Scientist: A methionine flanked by lysines sits at the centre of this site on a DUF302 domain-containing protein from Acidihalobacter. The binder is a 69-residue helical minibinder.

Target: MGRQLAAVGLLTTVATTTAFAAGTAFVSQASHQGFNATVSALKRSVASNGLMVMGKINQQRILSMTGLQLKGAESFLVGNPTVGKKLFAMDPAVGAVIPARMYVWVKGGTTYVGYFEPSHLMGSINPKLTMPGKMMDKKFAAIAHDATR

Starting binder: MTEEERERRRLKRRRLRQMMELAEKLKDPGLSEVIKDMIRDMMKNIDNVDLAALEDLVAELRKKVAQQQ

The two are predicted to dock like this:
Amino acid sequence: MGRQLAAVGLLTTVATTTAFAAGTAFVSQASHQGFNATVSALKRSVASNGLMVMGKINQQRILSMTGLQLKGAESFLVGNPTVGKKLFAMDPAVGAVIPARMYVWVKGGTTYVGYFEPSHLMGSINPKLTMPGKMMDKKFAAIAHDATR
Amino acid sequence: MTEEERERRRLKRRRLRQMMELAEKLKDPGLSEVIKDMIRDMMKNIDNVDLAALEDLVAELRKKVAQQQ
Repeated sequence: MGRQLAAVGLLTTVATTTAFAAGTAFVSQASHQGFNATVSALKRSVASNGLMVMGKINQQRILSMTGLQLKGAESFLVGNPTVGKKLFAMDPAVGAVIPARMYVWVKGGTTYVGYFEPSHLMGSINPKLTMPGKMMDKKFAAIAHDATR
Repeated sequence: MTEEERERRRLKRRRLRQMMELAEKLKDPGLSEVIKDMIRDMMKNIDNVDLAALEDLVAELRKKVAQQQ
């Protein structure tokens, strides 16, 4: 029980949200695991949070066709069709930003998970959707935390 | 399940009920409906919802209800 509870000081090496202008609301954090393990953990956490992966874009595979060799780059469209039905009924323009993207990539040997806050994206489409977006923010933060553990 | 985990789950359910009551006070019926669905979803997945996140959402919903007047 008294084993190194600080066993992974890397839990605190989560890359803070960096580099983007204050208005982007981009959130990212470093994973303690490699790319494939991070993707697997993300998919499990999406499912356990009652969401679905509704689509994927493997940028690593796609861009390799141009000669660019990325170590890992894959996007996941994450959402809930039942909630999506009501959001679209309120404003179908929201389809520009839902299902929301979560992105996993490698830089400098480190795997990251990132996403734009749903509240920012959805609120930009329609201010009435900011509150549902904030509720999605909490789920996405939990998923990113689980994936990068 | 520990007593601490059982107590935490009880606190989460209390916060979710507060959120449901606040959602009922929203004047926009479409917004109220979607928020209630999302609360029901959180209840179904309560072990994956952080108590601190629910406390934040209660505060945000309370502010939203107050500002619609």

Colleague: That is the target's Met135, which the binder's second and third helices both touch. All structures and binding effects here are computed, not measured. Each round alters the incumbent, the best design so far, and substitutions carry forward only if the variant replaces it.

Scientist: Say whether E33D with N45Q raises predicted binding.

Colleague: It doesn't; binding is about flat. Asp33 in the second helix gains a salt bridge to target Lys86, and loop residue Gln45 rests against target Asn49. Binder Asp41 loses its bridge to target Lys139, perhaps offsetting those gains.

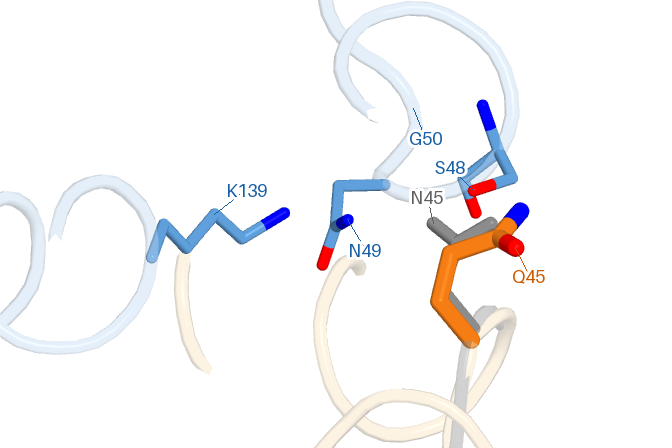
N45Q beside target Ser48, Asn49 and Gly50, with the old side chain gray, the new one orange and target residues blue. The close-ups each come from a single predicted structure, whose polar contacts are dashed; the text counts only contacts that most of the models share.

Scientist: Is D41E with D56R and L57I predicted to be beneficial, detrimental or neutral?

Colleague: Strongly detrimental. Glu41 loses the bridge to target Lys139. In the third helix, Arg56 puts a positive charge beside target Lys138, formerly a salt-bridge partner, and Ile57 loses target Lys134. Poorer charge pairing probably contributes.

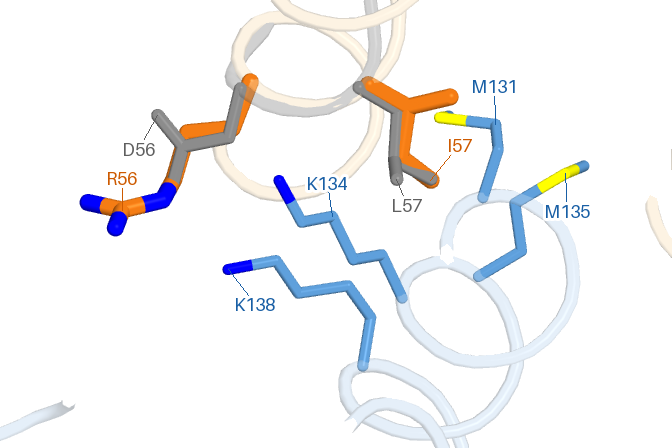
L57I and D56R with target Lys134, Met135 and Lys138.

Scientist: Does D41N with M42Q enhance predicted binding?

Colleague: No, it reduces binding sharply, and no reliable bound arrangement emerges. The second helix gives up the charge facing target Lys139 and a nonpolar contact with target Met135; either could matter.

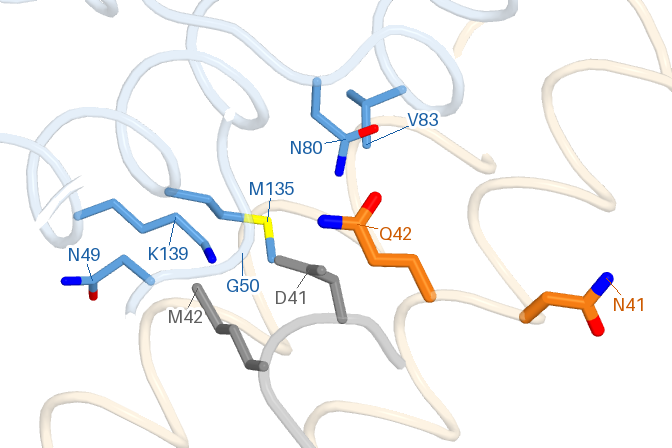
D41N and M42Q, overlaid on the earlier pose, near target Met135 and Lys139.

Scientist: Is modelled binding enhanced by V34T, M42L and L57P?

Colleague: No, greatly diminished, and the binder's placement becomes uncertain. Proline may disrupt the third helix where Leu57 met target Met135, while threonine adds polarity near target Leu87. No substitution is isolated.

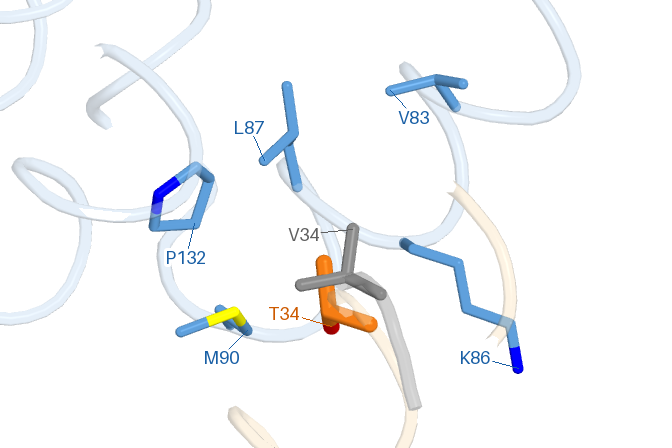
V34T with target Lys86, Leu87 and Met90.

Scientist: Say whether M38Y raises predicted binding.

Colleague: It doesn't; it lowers it greatly. Met38, in the second helix, nestles among target Val83, Pro132 and Met135. Tyrosine also reaches target Met136, but binder Val34 loses target Leu87, suggesting that the rigid ring disturbs nearby packing.

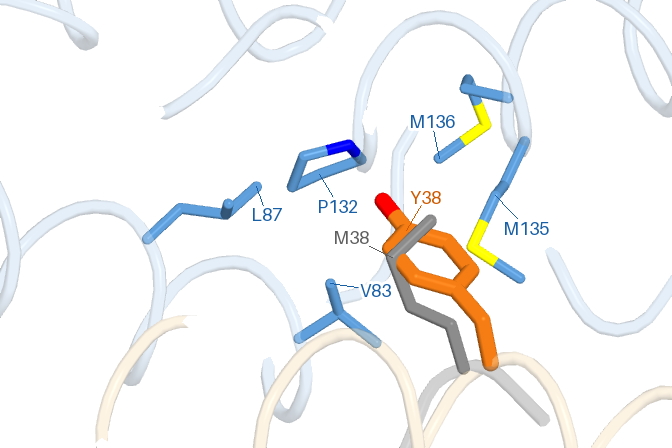
M38Y among target Val83, Pro132, Met135 and Met136.

Scientist: Choose a label for R14E: beneficial, detrimental or neutral.

Colleague: Neutral, by prediction. Neither side chain at this first-helix position keeps contact with the target, although binder Asn45 now touches target Asn49.

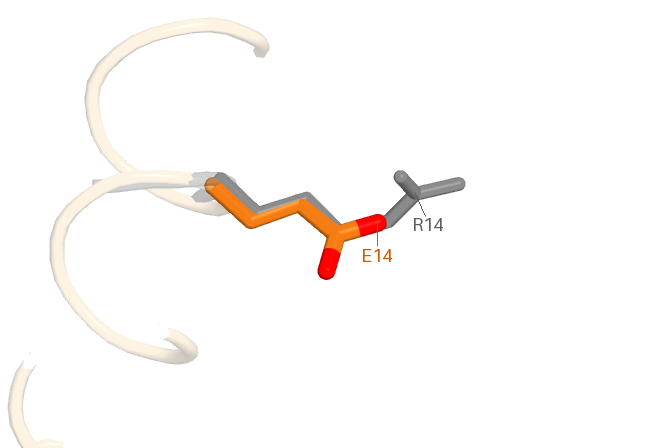
R14E, with no target residue close enough to draw.

Scientist: Does M38F enhance modelled binding?

Colleague: No, it greatly reduces binding. As with tyrosine, the ring adds target Met136 while binder Val34 loses target Leu87. Tyrosine's hydroxyl therefore seems less of a problem than the ring's shape.

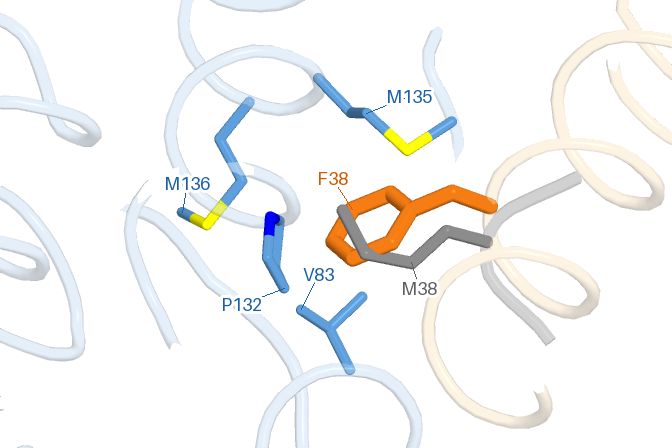
M38F among target Val83, Pro132, Met135 and Met136.

Scientist: Is predicted binding enhanced by I35Y with L57I?

Colleague: No, much diminished, with no dependable docking. Binder Ile35 and Leu57 both lay against target Met135. Added bulk or altered branching might spoil that fit.

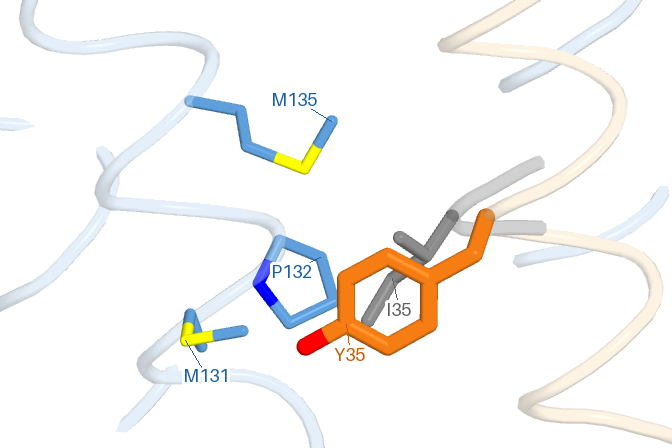
I35Y with target Met131, Pro132 and Met135.

Scientist: Say whether V34Y with D41E and N48D raises predicted binding.

Colleague: It doesn't; it lowers it steeply. The original residues touched target Lys86 and Leu87, paired with target Lys139, and hydrogen-bonded to target Ser48's backbone, respectively. The variant cannot be placed reliably, so the cause stays open.

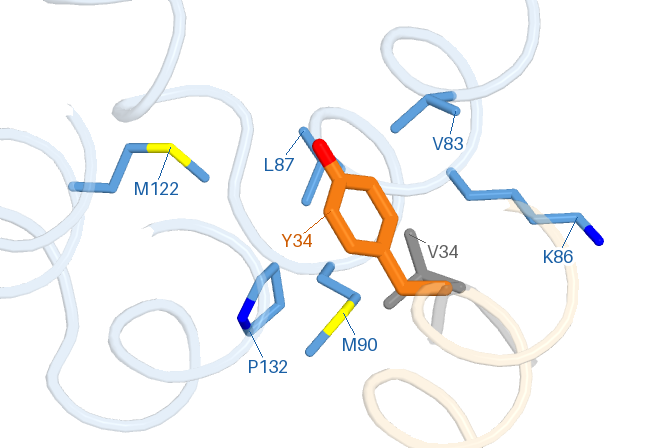
V34Y, overlaid on the earlier pose, near target Lys86, Leu87 and Met90.

Scientist: Which label fits M38K: beneficial, detrimental or neutral?

Colleague: Severely detrimental in the prediction. Lysine keeps methionine's neighbours and adds target Met136, but probably pays for carrying a charge into this nonpolar patch. Binder Arg40 also approaches the like-charged target Lys86.

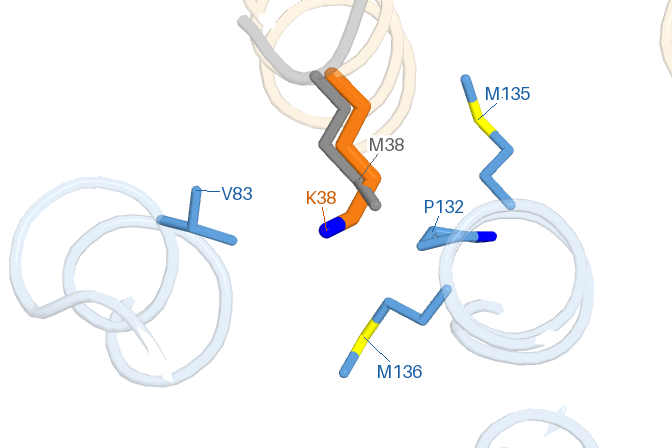
M38K among target Val83, Pro132, Met135 and Met136.

Scientist: Does I39T with N45H enhance predicted binding?

Colleague: Yes, and this variant becomes the incumbent. His45 settles against target Asn49 and Gly50, which asparagine only grazed. Thr39, like isoleucine, hardly reaches target Met135. Binder Met19 and Leu57 gain contacts with target Met135 and Met131, respectively. Closer packing may explain the pair's gain.

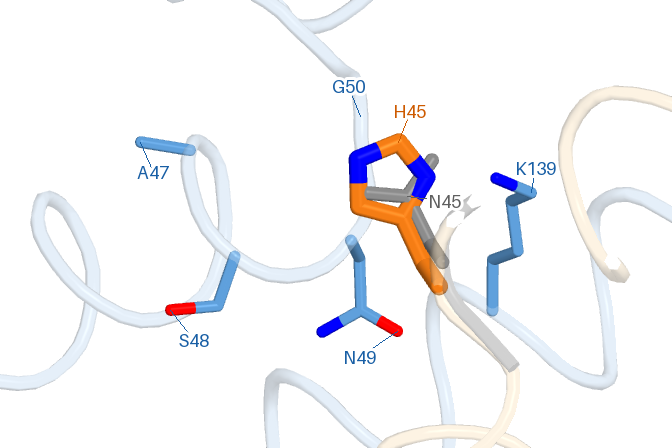
N45H beside target Ser48, Asn49 and Gly50.

Scientist: Is computed binding enhanced by K64V?

Colleague: Yes, enhanced, so Val64 joins the incumbent. Lysine at this third-helix position only brushed target Met131. Valine sits against it, plausibly extending the hydrophobic interface.

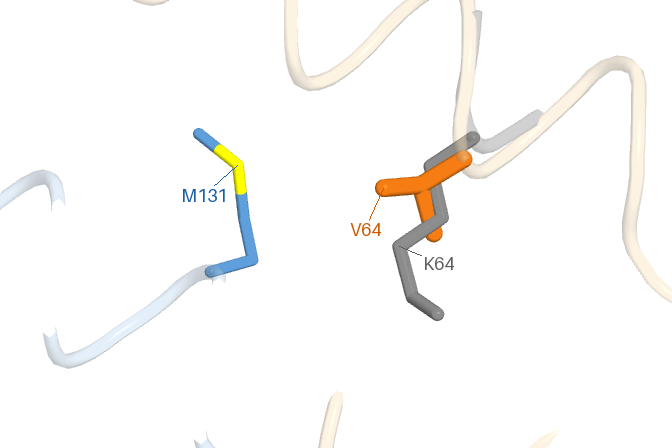
K64V beside target Met131.

Scientist: Say whether E60R with L61K raises predicted binding.

Colleague: It doesn't; it lowers it sharply, leaving no trustworthy pose. Both original residues touched target Met131, and Glu60 paired with target Lys134. Two positive charges probably suit neither partner.

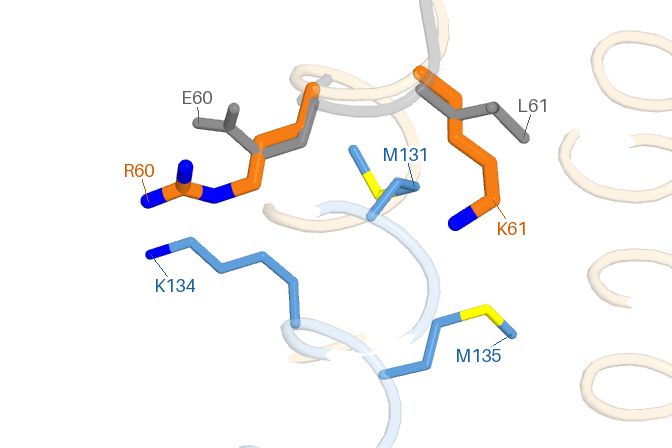
E60R and L61K with target Met131, Lys134 and Met135.

Scientist: Choose a label for D41F: beneficial, detrimental or neutral.

Colleague: Detrimental, as modelled. Phenylalanine reaches target Gly50, Leu51 and Asn80, but target Lys139 loses both its salt bridge and its contact with binder Met42. The bridge may not be the whole explanation, since the E33D and N45Q variant loses it without a net penalty.

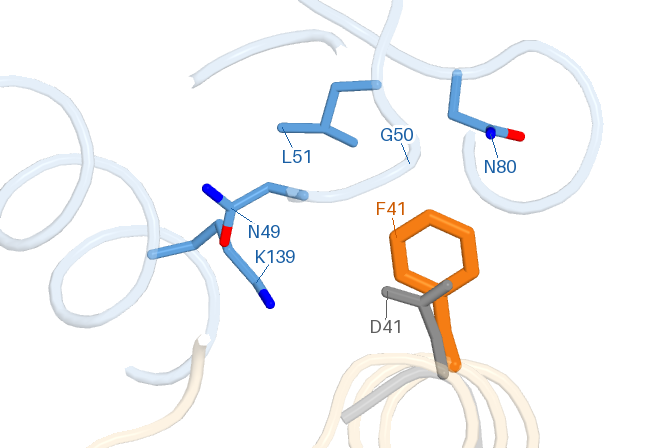
D41F with target Gly50, Leu51, Asn80 and Lys139.

Scientist: Does M38Q with A53G and L61I enhance predicted binding?

Colleague: No, it reduces binding. Gln38 keeps methionine's contacts and hydrogen-bonds to target Pro132's backbone, while Ile61 still meets target Met131. Gly53 largely loses target Lys138 and may loosen the helix, but the effects cannot be separated.

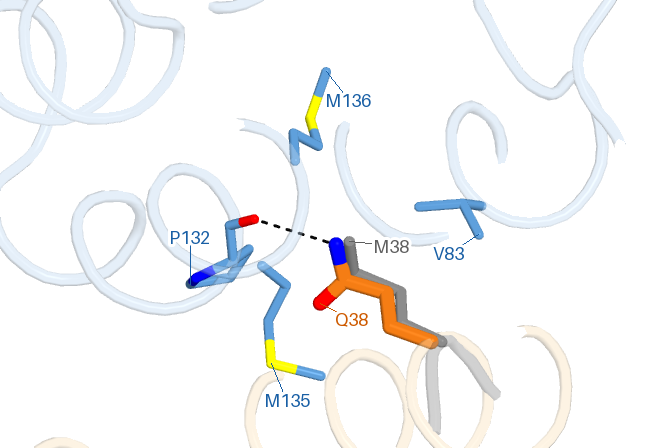
M38Q among target Val83, Pro132 and Met135.

Scientist: Is modelled binding enhanced by L31M, M38Q and M42Y?

Colleague: No, essentially unaltered. Met31 trades target Met90 for Lys128. Gln38 hydrogen-bonds to the target backbone at Pro132, and Tyr42 at Met135 and Lys139. Those bonds may merely repay the cost of burying polar groups.

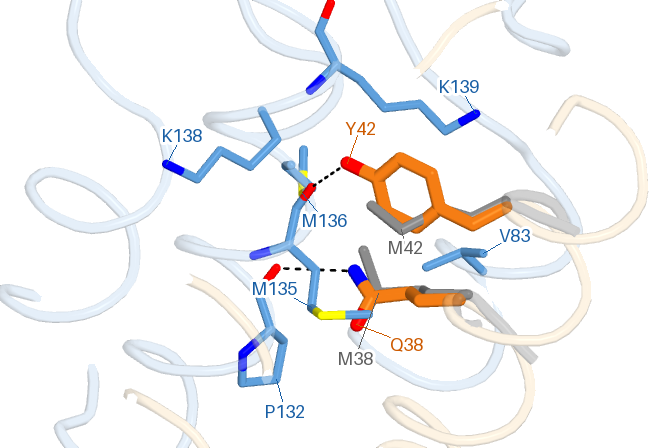
M38Q and M42Y with target Pro132, Met135 and Lys139.

Scientist: Say whether E21A with P29E and R40E raises predicted binding.

Colleague: It doesn't; binding stays about level. None of these positions holds a target contact before or after, so extra negative charge without a partner seems to offer little.

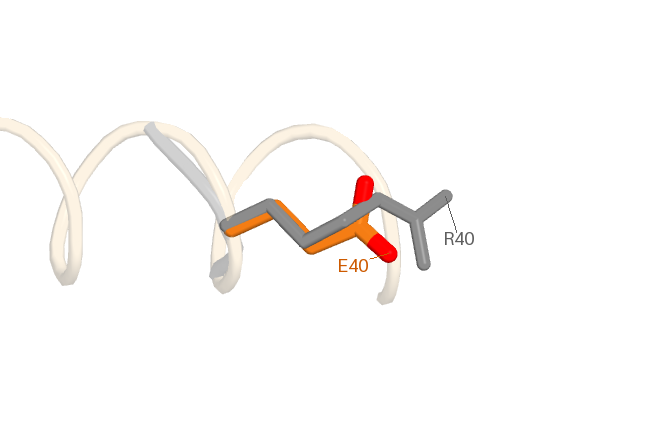
R40E, with no target residue near enough to show.

Scientist: Is D37E with M42F and A53S beneficial, detrimental or neutral?

Colleague: Beneficial, by prediction, and all three enter the incumbent. Glu37 loses the salt bridge to target Lys86 but still touches it and adds target Thr82. Phe42 retains target Met135 and Lys139, and Ser53 retains target Lys138. The contacts don't clearly explain the gain.

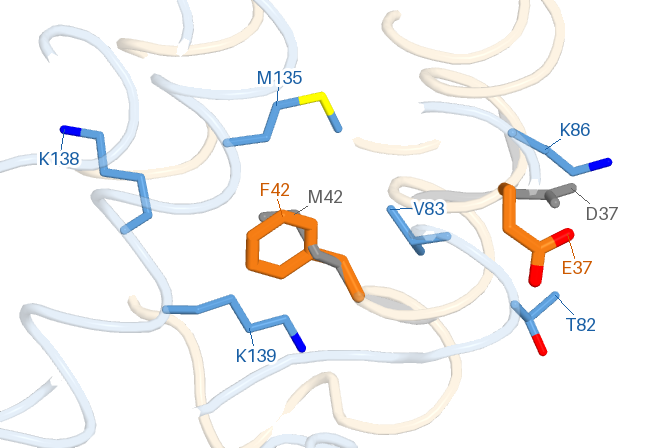
D37E and M42F with target Thr82, Lys86, Met135 and Lys139.

Scientist: Does E33Q with I35F and E37S enhance predicted binding?

Colleague: No, it reduces binding greatly. Gln33 still only skims target Lys86, Ser37 loses target Thr82, and Phe35 adds target Pro132. Binder Met19 and Glu60 lose packing against target Met135 and Lys134, respectively, possibly because the ring crowds the interface.

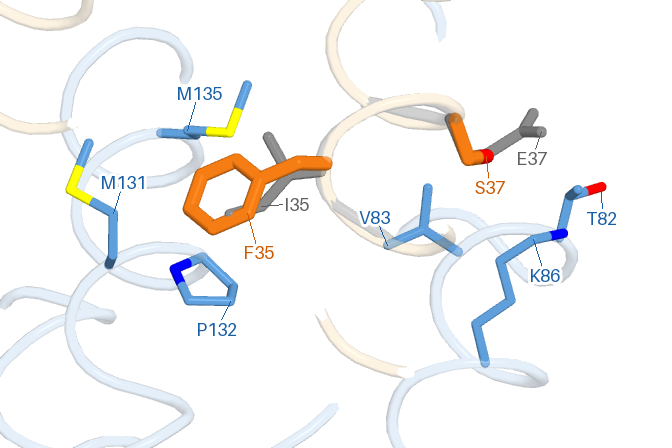
I35F and E37S with target Thr82, Lys86, Pro132 and Met135.

Scientist: Which design is best across the rounds?

Colleague: The one carrying D37E, I39T, M42F, N45H, A53S and K64V. It has a confidently modelled interface and is predicted to bind far better than the start.

Final binder: MTEEERERRRLKRRRLRQMMELAEKLKDPGLSEVIKEMTRDFMKHIDNVDLASLEDLVAELRKVVAQQQ

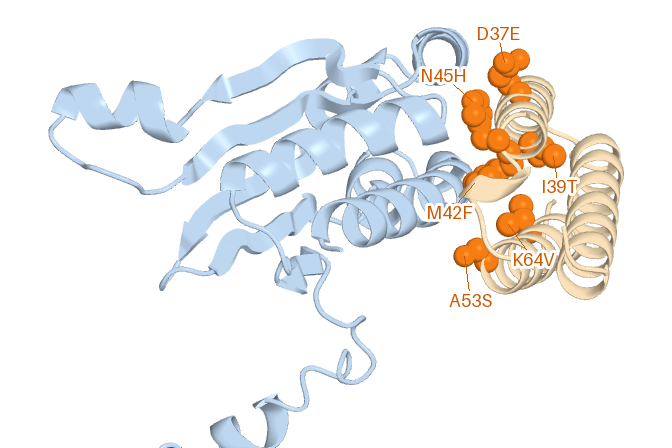
The final complex, with the target pale blue, the binder pale orange and side chains that differ from the start as orange spheres.

Scientist: What does this target want from a binder?

Colleague: The predictions favor a closely fitted nonpolar centre, with binder Ile35, Met38, Leu57 and Leu61 covering the patch formed by target Val83, Met131, Pro132 and Met135, and binder Leu31 and Val34 alongside. Single substitutions support flexible methionine at 38 and small, hydrophobic valine at 64. Binder Glu37, Phe42 and His45 are favored only as parts of combinations.

Around that centre, the predictions favor keeping binder Asp41, Asp56 and Glu60 opposite target Lys139, Lys138 and Lys134. They argue against aromatic rings or lysine at 38 and phenylalanine at 41. Less certainly, because those substitutions come in groups, they also argue against rings at 35, proline at 57, and positive charges at 56, 60 and 61.